Interviewer: The target is a DUF4224 domain-containing protein from Comamonas: MEVAMDQTGEFLLPQEIKRMASAGKLDQQEAFLKKEGIPHKRLGRRILVSRAHARAWLTGVVFTPSRGINLGAVR

The starting nanobody, with both chains numbered sequentially, is: QVQLVETGGGLVQAGGSLRLSCVASGGTSRILAIGWFRQAPGKERDFVAGILIVINEIYYQDSVKGRFTISRDNAKNTVYLQMNSLKPEDTAVYYCKAKDRVSSDFLSVEDVWGRGTLVTVSS

Designer: All structures and effects on binding here are a model's predictions, not measurements.

Interviewer: The first variant puts glycine in place of the binder's Leu107, a CDR3 residue lying against target Ala31, Phe32 and Lys35. Where does it stand relative to our template, the starting design?

Designer: Level in predicted binding, so the template stays. Glycine only grazes the target, suggesting that the leucine's packing is dispensable.

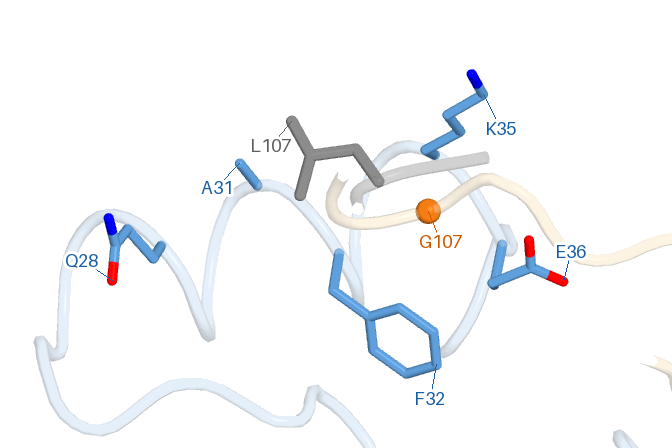
Glycine in place of Leu107 near target Ala31, Phe32 and Lys35, with the old residue gray, the new orange and the target's blue. Each close-up shows one of several predicted models, with close polar atoms joined by dashes; the text goes by what most predictions agree on, which may be fewer bonds.

Interviewer: Next come aspartate in place of CDR2's Ile55, which touches target Glu16 and Met20, isoleucine in place of Leu107, and threonine in place of Ser108, which has no steady contact. Do they reduce the hold?

Designer: Yes, the predicted hold is greatly reduced, with no reliable pose. An acid beside target Glu16 may be repelled, though that swap isn't isolated.

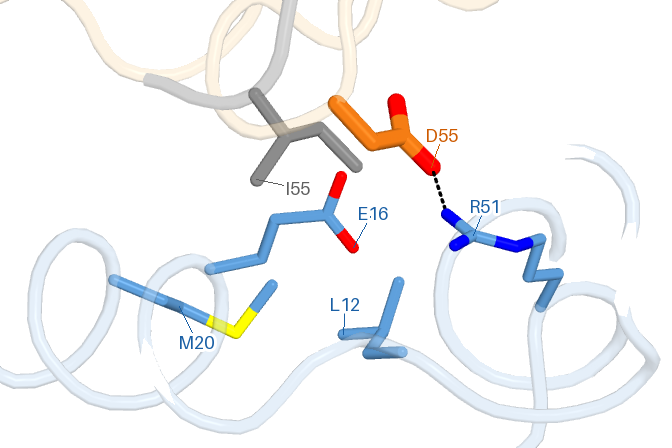
Aspartate in place of Ile55, near target Glu16 and Met20.

Interviewer: Take leucine in place of Ile34, histidine in place of Val54 and glycine in place of Val109. On the target, the first grazes Leu58, the second touches Arg19 and Met20, and the third Glu36. Is this likely to hurt?

Designer: Yes, badly; the model finds no convincing pose. Losing either valine's packing could matter, but the swaps can't be separated.

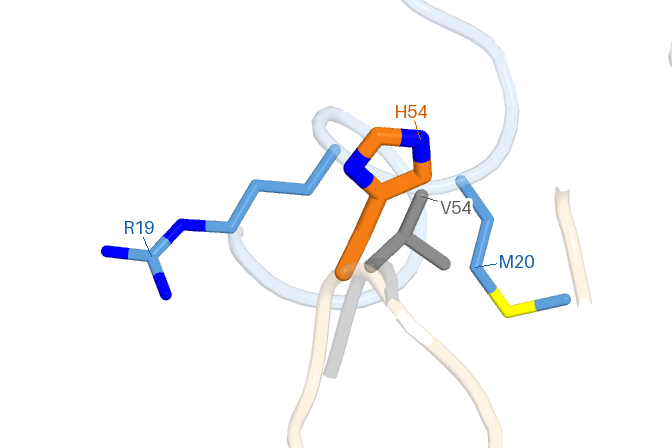
Histidine in place of Val54, near target Arg19 and Met20.

Interviewer: CDR2's Leu52 rests on target Ala54, Trp57 and Leu58. Can I order isoleucine in its place without losing binding?

Designer: Yes, predicted binding improves greatly, and this becomes the template. Isoleucine keeps those partners, while binder Ala33 gains target Trp57 and binder Val54 loses its backbone hydrogen bond to target Arg19. Branching nearer the backbone may suit this helical surface, though the contacts hardly explain so large a gain.

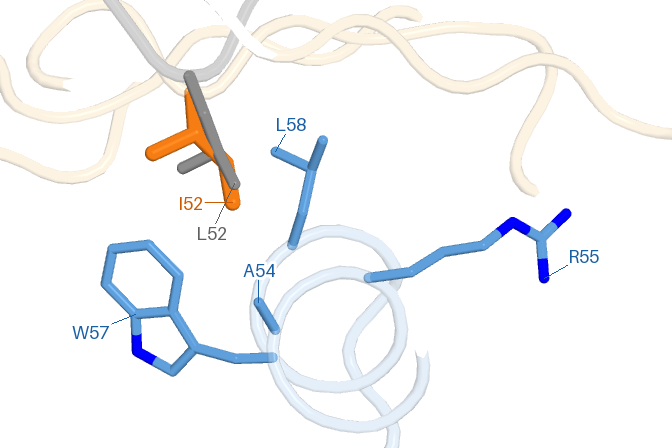
Isoleucine in place of Leu52, near target Ala54, Trp57 and Leu58.

Interviewer: CDR3's Phe106 just brushes target Ala21 and Ser22. If I skip tryptophan in its place, do I miss a better binder?

Designer: No, it is predicted to bind about the same. The larger ring finds no steady contact, and the template stays.

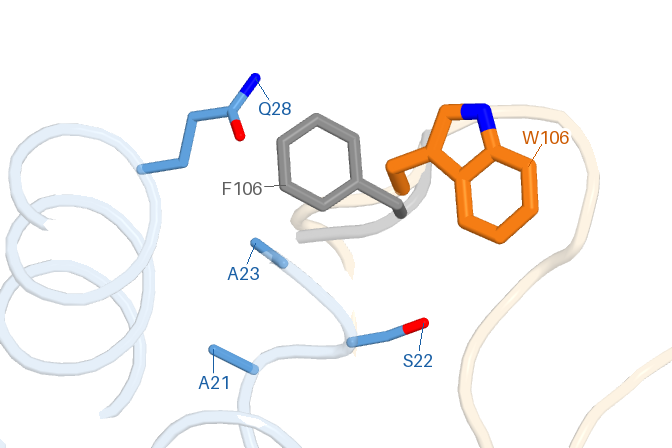
Tryptophan in place of Phe106, near target Ala21 and Ser22.

Interviewer: Where does threonine in place of Ser108 stand alone? The serine now grazes target Lys35.

Designer: Level with the template in the model, so it isn't kept. Threonine makes the same faint contact, and its extra methyl apparently adds little.

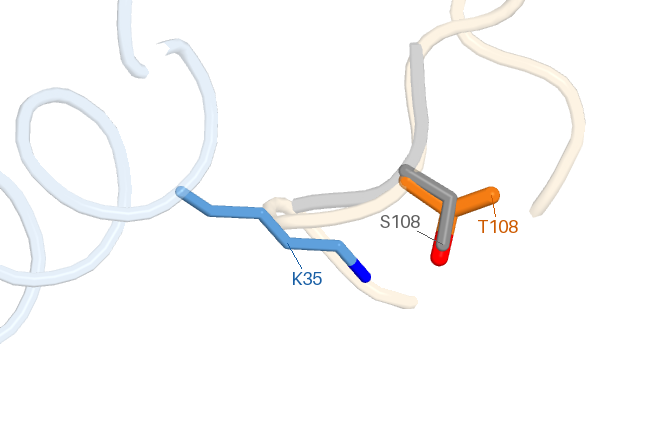
Threonine in place of Ser108, near target Lys35.

Interviewer: Consider arginine in place of Gly50, leucine in place of Glu57 and glutamate in place of Ser108. The glycine and serine brush target Leu58 and Lys35 respectively, and Glu57 forms a salt bridge with target Arg51. Does the hold weaken?

Designer: Yes, the predicted hold falls sharply, and the pose is uncertain. Crowding at position 50 and the loss of that bridge are both plausible causes.

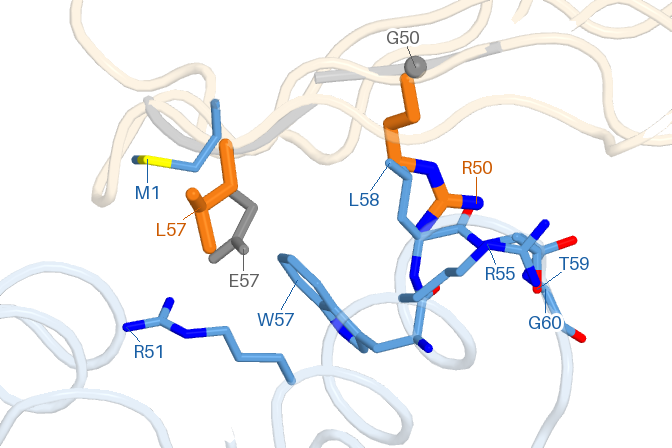
Leucine in place of Glu57 and arginine in place of Gly50, overlaid on the earlier pose near target Arg51, Arg55 and Leu58.

Interviewer: Is threonine in place of Val109, which leans on target Glu36, likely to hurt?

Designer: No, the computed interaction stays about the same, and valine remains. Threonine hydrogen-bonds to Glu36, but binder Lys99 loses its bond to the backbone of target Trp57, so gains and losses may cancel.

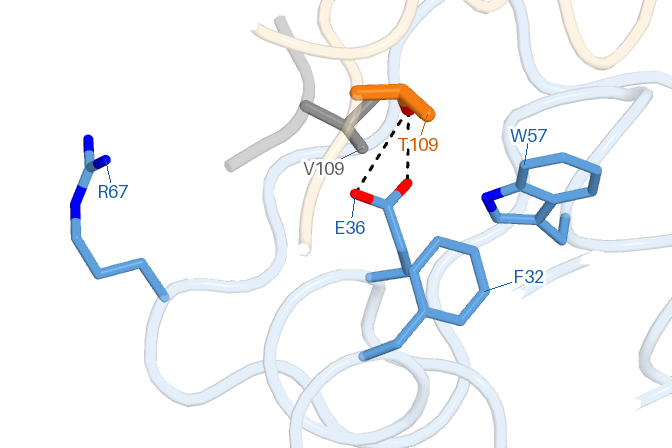
Threonine in place of Val109, near target Phe32, Glu36 and Trp57.

Interviewer: CDR2's Tyr59 lies across target Arg55 and Leu58. Can I safely order arginine in its place?

Designer: No, predicted binding drops steeply. Arginine touches Arg55 but not Leu58. Trading an aromatic ring for a positive charge beside another is probably costly, even though binder Glu57 gains a salt bridge to Arg55.

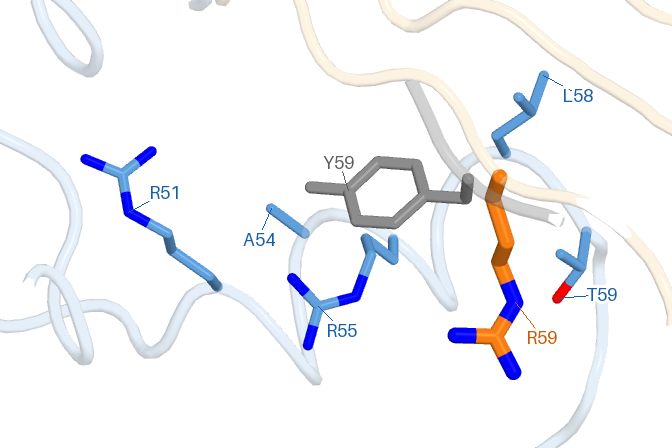
Arginine in place of Tyr59, near target Arg55 and Leu58.

Interviewer: Another variant has valine in place of Ile51, tyrosine in place of Ile52 and glutamine in place of Val54. On the target, the first grazes Leu58, the second meets Ala54, Trp57 and Leu58, and the third Arg19 and Met20. Would dropping it mean missing a better binder?

Designer: No, drop it; predicted binding declines severely, without a trustworthy pose. This largely hydrophobic patch may reject bigger, more polar side chains, but no single swap can be blamed.

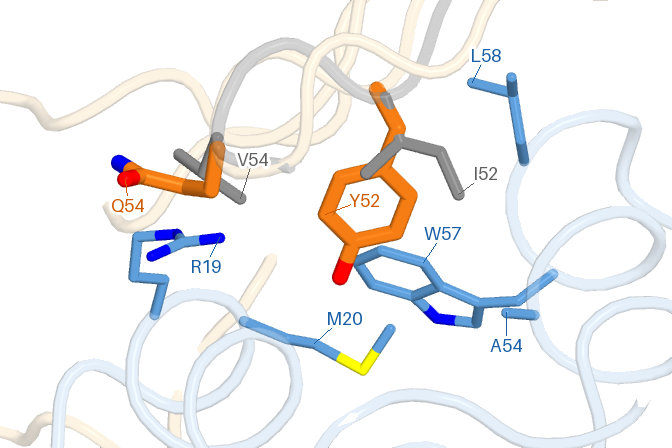
Tyrosine in place of Ile52 and glutamine in place of Val54, near target Arg19, Met20, Trp57 and Leu58.

Interviewer: Now isoleucine in place of CDR1's Leu32, which contacts target Phe32 and Trp57, arginine in place of Val102, which lacks a steady partner, and proline in place of the lightly touching Phe106. Where does that stand?

Designer: Level, by prediction, so the template stays. Isoleucine keeps both aromatic partners, arginine finds no lasting contact, and proline skims target Ala21. The packing that matters seems preserved.

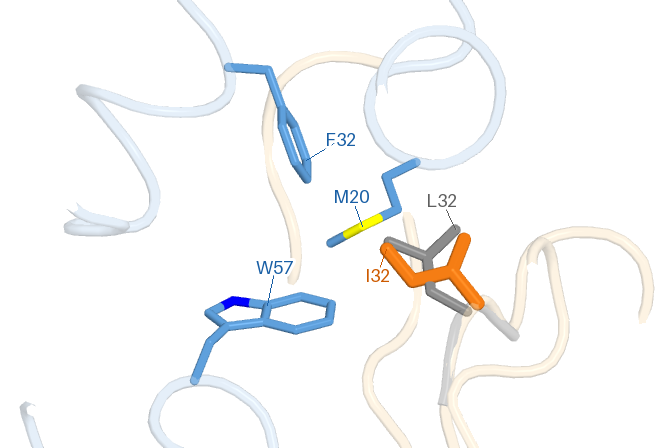
Isoleucine in place of Leu32, near target Phe32 and Trp57.

Interviewer: On this template, Leu107 touches target Ala31 and Phe32. Does glycine in its place reduce the hold here?

Designer: No, the modelled hold is about the same, and leucine stays. Glycine merely brushes target Lys35, again suggesting that this side chain is optional.

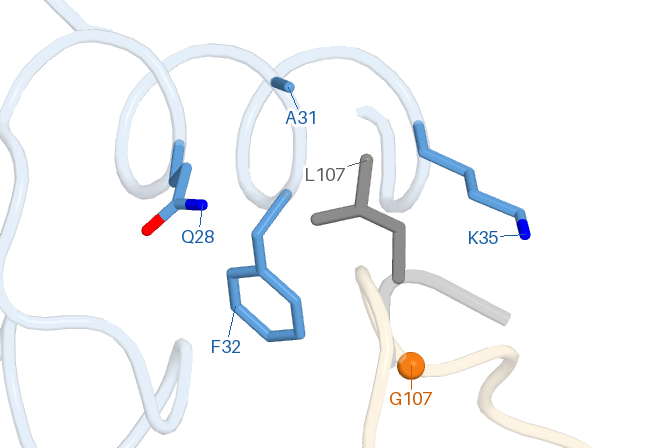
Glycine in place of Leu107, near target Ala31, Phe32 and Lys35.

Interviewer: Binder Glu57 pairs with target Arg51 but also sits near the target's like-charged Glu16. Is aspartate in its place likely to hurt?

Designer: No, it is predicted to help, and it joins the template. Aspartate bridges to both target Arg51 and Arg55. The shorter acid seems to place its charge better, outweighing some packing lost by binder Ile52 and Tyr59.

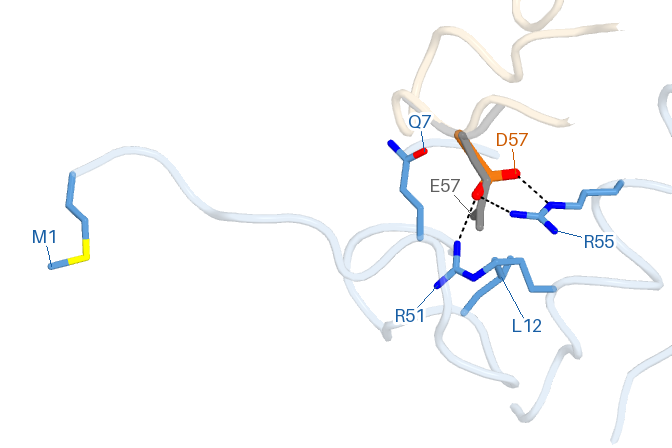
Aspartate in place of Glu57, near target Arg51 and Arg55.

Interviewer: Can I order valine in place of Ile52, asparagine in place of Lys99 and valine in place of Phe106 without losing binding? On the target, the isoleucine now meets Met20 and Ala54, the lysine lies on Trp57 and bonds to its backbone, and the phenylalanine skims Ala21 and Ser22.

Designer: No, binding is expected to fall heavily, and no dependable pose emerges. Shorter side chains at 52 and 99 may not reach their partners, though neither swap is isolated.

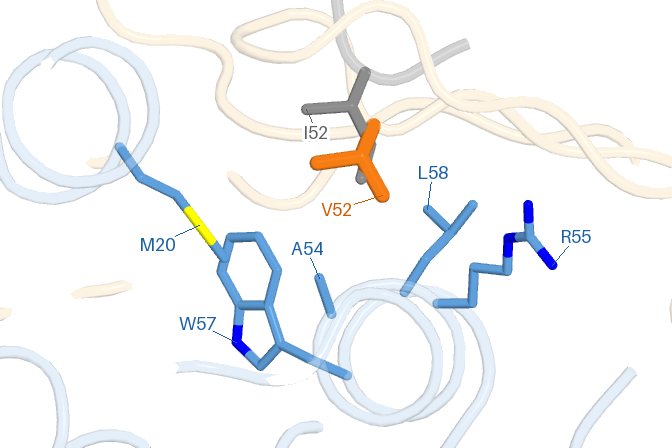
Valine in place of Ile52, near target Met20, Ala54 and Trp57.

Interviewer: Take tyrosine in place of Leu32, leucine in place of Asp57 and isoleucine in place of the peripheral Phe106. Leu32 rests on target Phe32 and Trp57, and Asp57 bridges the two target arginines. Would skipping this cost me a better binder?

Designer: No, predicted binding is far weaker. Tyrosine hydrogen-bonds to target Ser22 but leaves Trp57, leucine touches target Arg55 without either salt bridge, and isoleucine has no steady contact. The lost charge pairing is a plausible contributor.

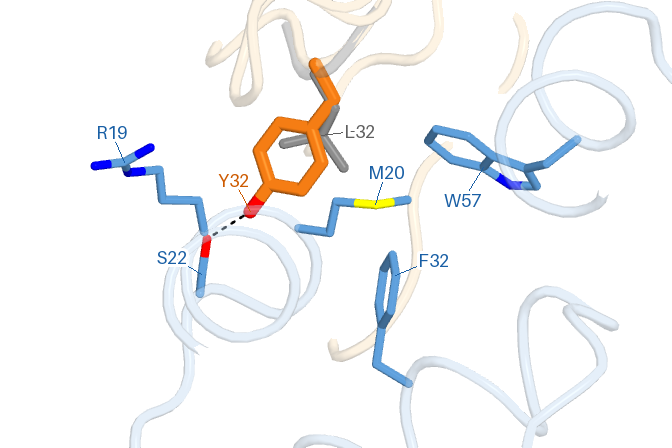
Tyrosine in place of Leu32, near target Ser22, Phe32 and Trp57.

Interviewer: Now isoleucine in place of Leu32, phenylalanine in place of Tyr59 and glycine in place of Leu107. Both leucines touch target Phe32, the first also Trp57, and the tyrosine meets target Arg55 and Thr59. Where does this stand?

Designer: Ahead in predicted binding, so all three enter the template. Isoleucine keeps its partners, glycine grazes target Phe32, and phenylalanine adds target Leu58. Since the other two swaps appear in earlier neutral variants, removing the hydroxyl may be what helps, but no variant isolates it.

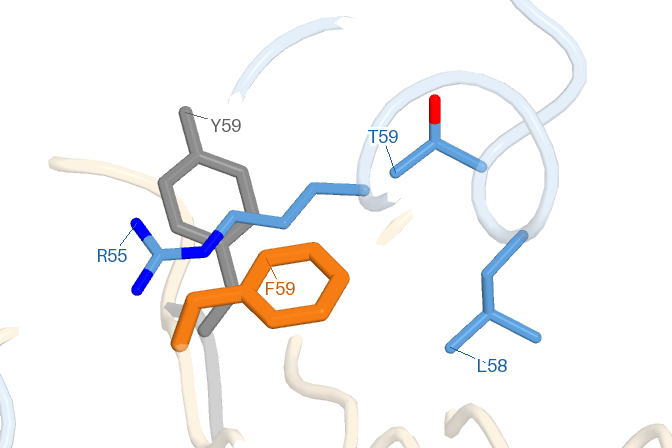
Phenylalanine in place of Tyr59, near target Arg55, Leu58 and Thr59.

Interviewer: Does serine in place of Asp57, the partner of target Arg51 and Arg55, reduce the hold?

Designer: Yes, the predicted hold is reduced. Serine loses both salt bridges and scarcely reaches Arg51, suggesting that a short side chain needs the charge too.

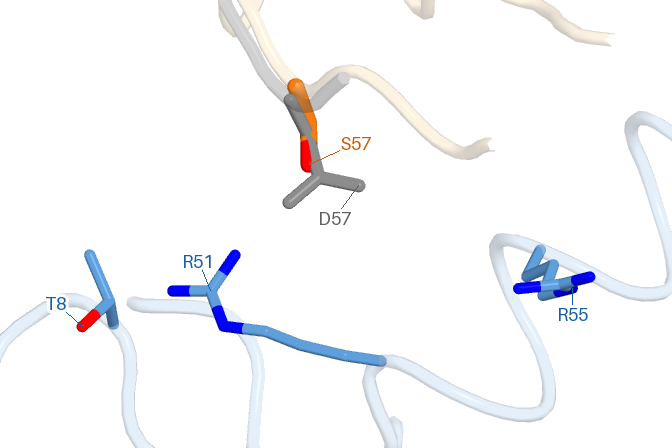
Serine in place of Asp57, near target Arg51 and Arg55.

Interviewer: Consider serine in place of Ala33, leucine in place of Phe106 and isoleucine in place of Val109. On the target, the alanine now touches Leu58, the phenylalanine grazes Lys35, and the valine meets Trp57 and Glu36, with a backbone hydrogen bond to the latter. Is this likely to hurt?

Designer: Yes, the model says it hurts. Serine keeps target Leu58 and leucine makes only faint contacts. Isoleucine adds target Phe32 but loses the backbone bond, and binder Ser108 loses its hydrogen bond to target Lys35. Those losses may explain the drop, whichever swap causes them.

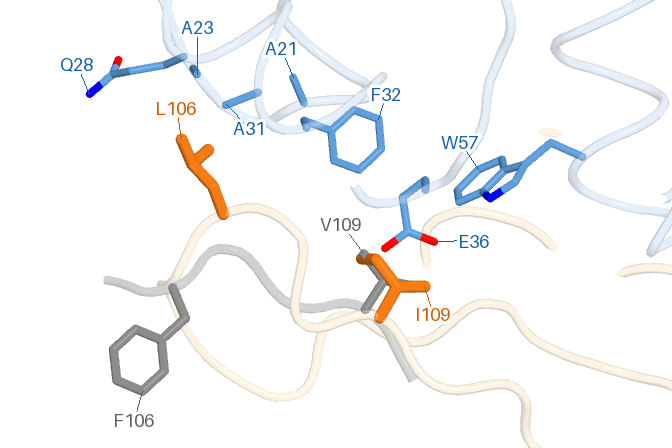
Isoleucine in place of Val109 and leucine in place of Phe106, near target Ala21, Gln28, Phe32 and Glu36.

Interviewer: Which design is best overall?

Designer: The one carrying Ile32, Ile52, Asp57, Phe59 and Gly107, predicted to bind far better than the start: QVQLVETGGGLVQAGGSLRLSCVASGGTSRIIAIGWFRQAPGKERDFVAGIIIVINDIFYQDSVKGRFTISRDNAKNTVYLQMNSLKPEDTAVYYCKAKDRVSSDFGSVEDVWGRGTLVTVSS

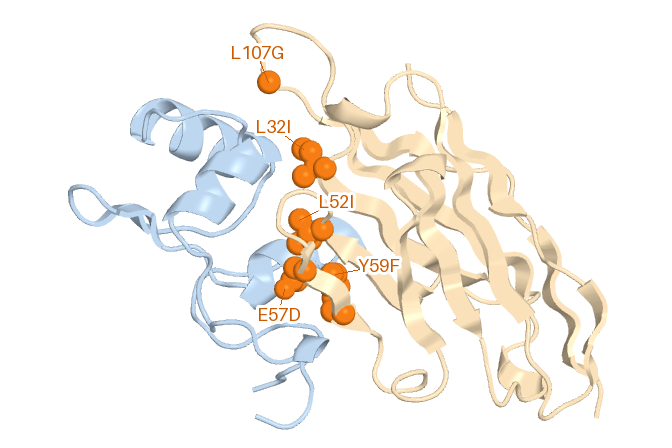
The final complex, with the target pale blue, the binder pale orange and the changed side chains as orange spheres.

Interviewer: What does this target want from a binder?

Designer: The predictions favor a largely hydrophobic CDR2: isoleucine at 52, with Val54 and Ile55, around target Met20, and an aromatic ring at 59 over target Arg55 and Leu58. Position 57 does best with a short acid facing target Arg51 and Arg55. Around target Trp57, the best design has an aliphatic residue at 32 and keeps Lys99 and Val109, though the evidence for each is less direct. Binder positions 106 to 108 tolerate several swaps.

The predictions argue against removing the charge at 57 or putting arginine at 59. More tentatively, since these swaps come in groups, they disfavor bulk at 50, tyrosine or valine at 52, and polar residues at 54 and 55.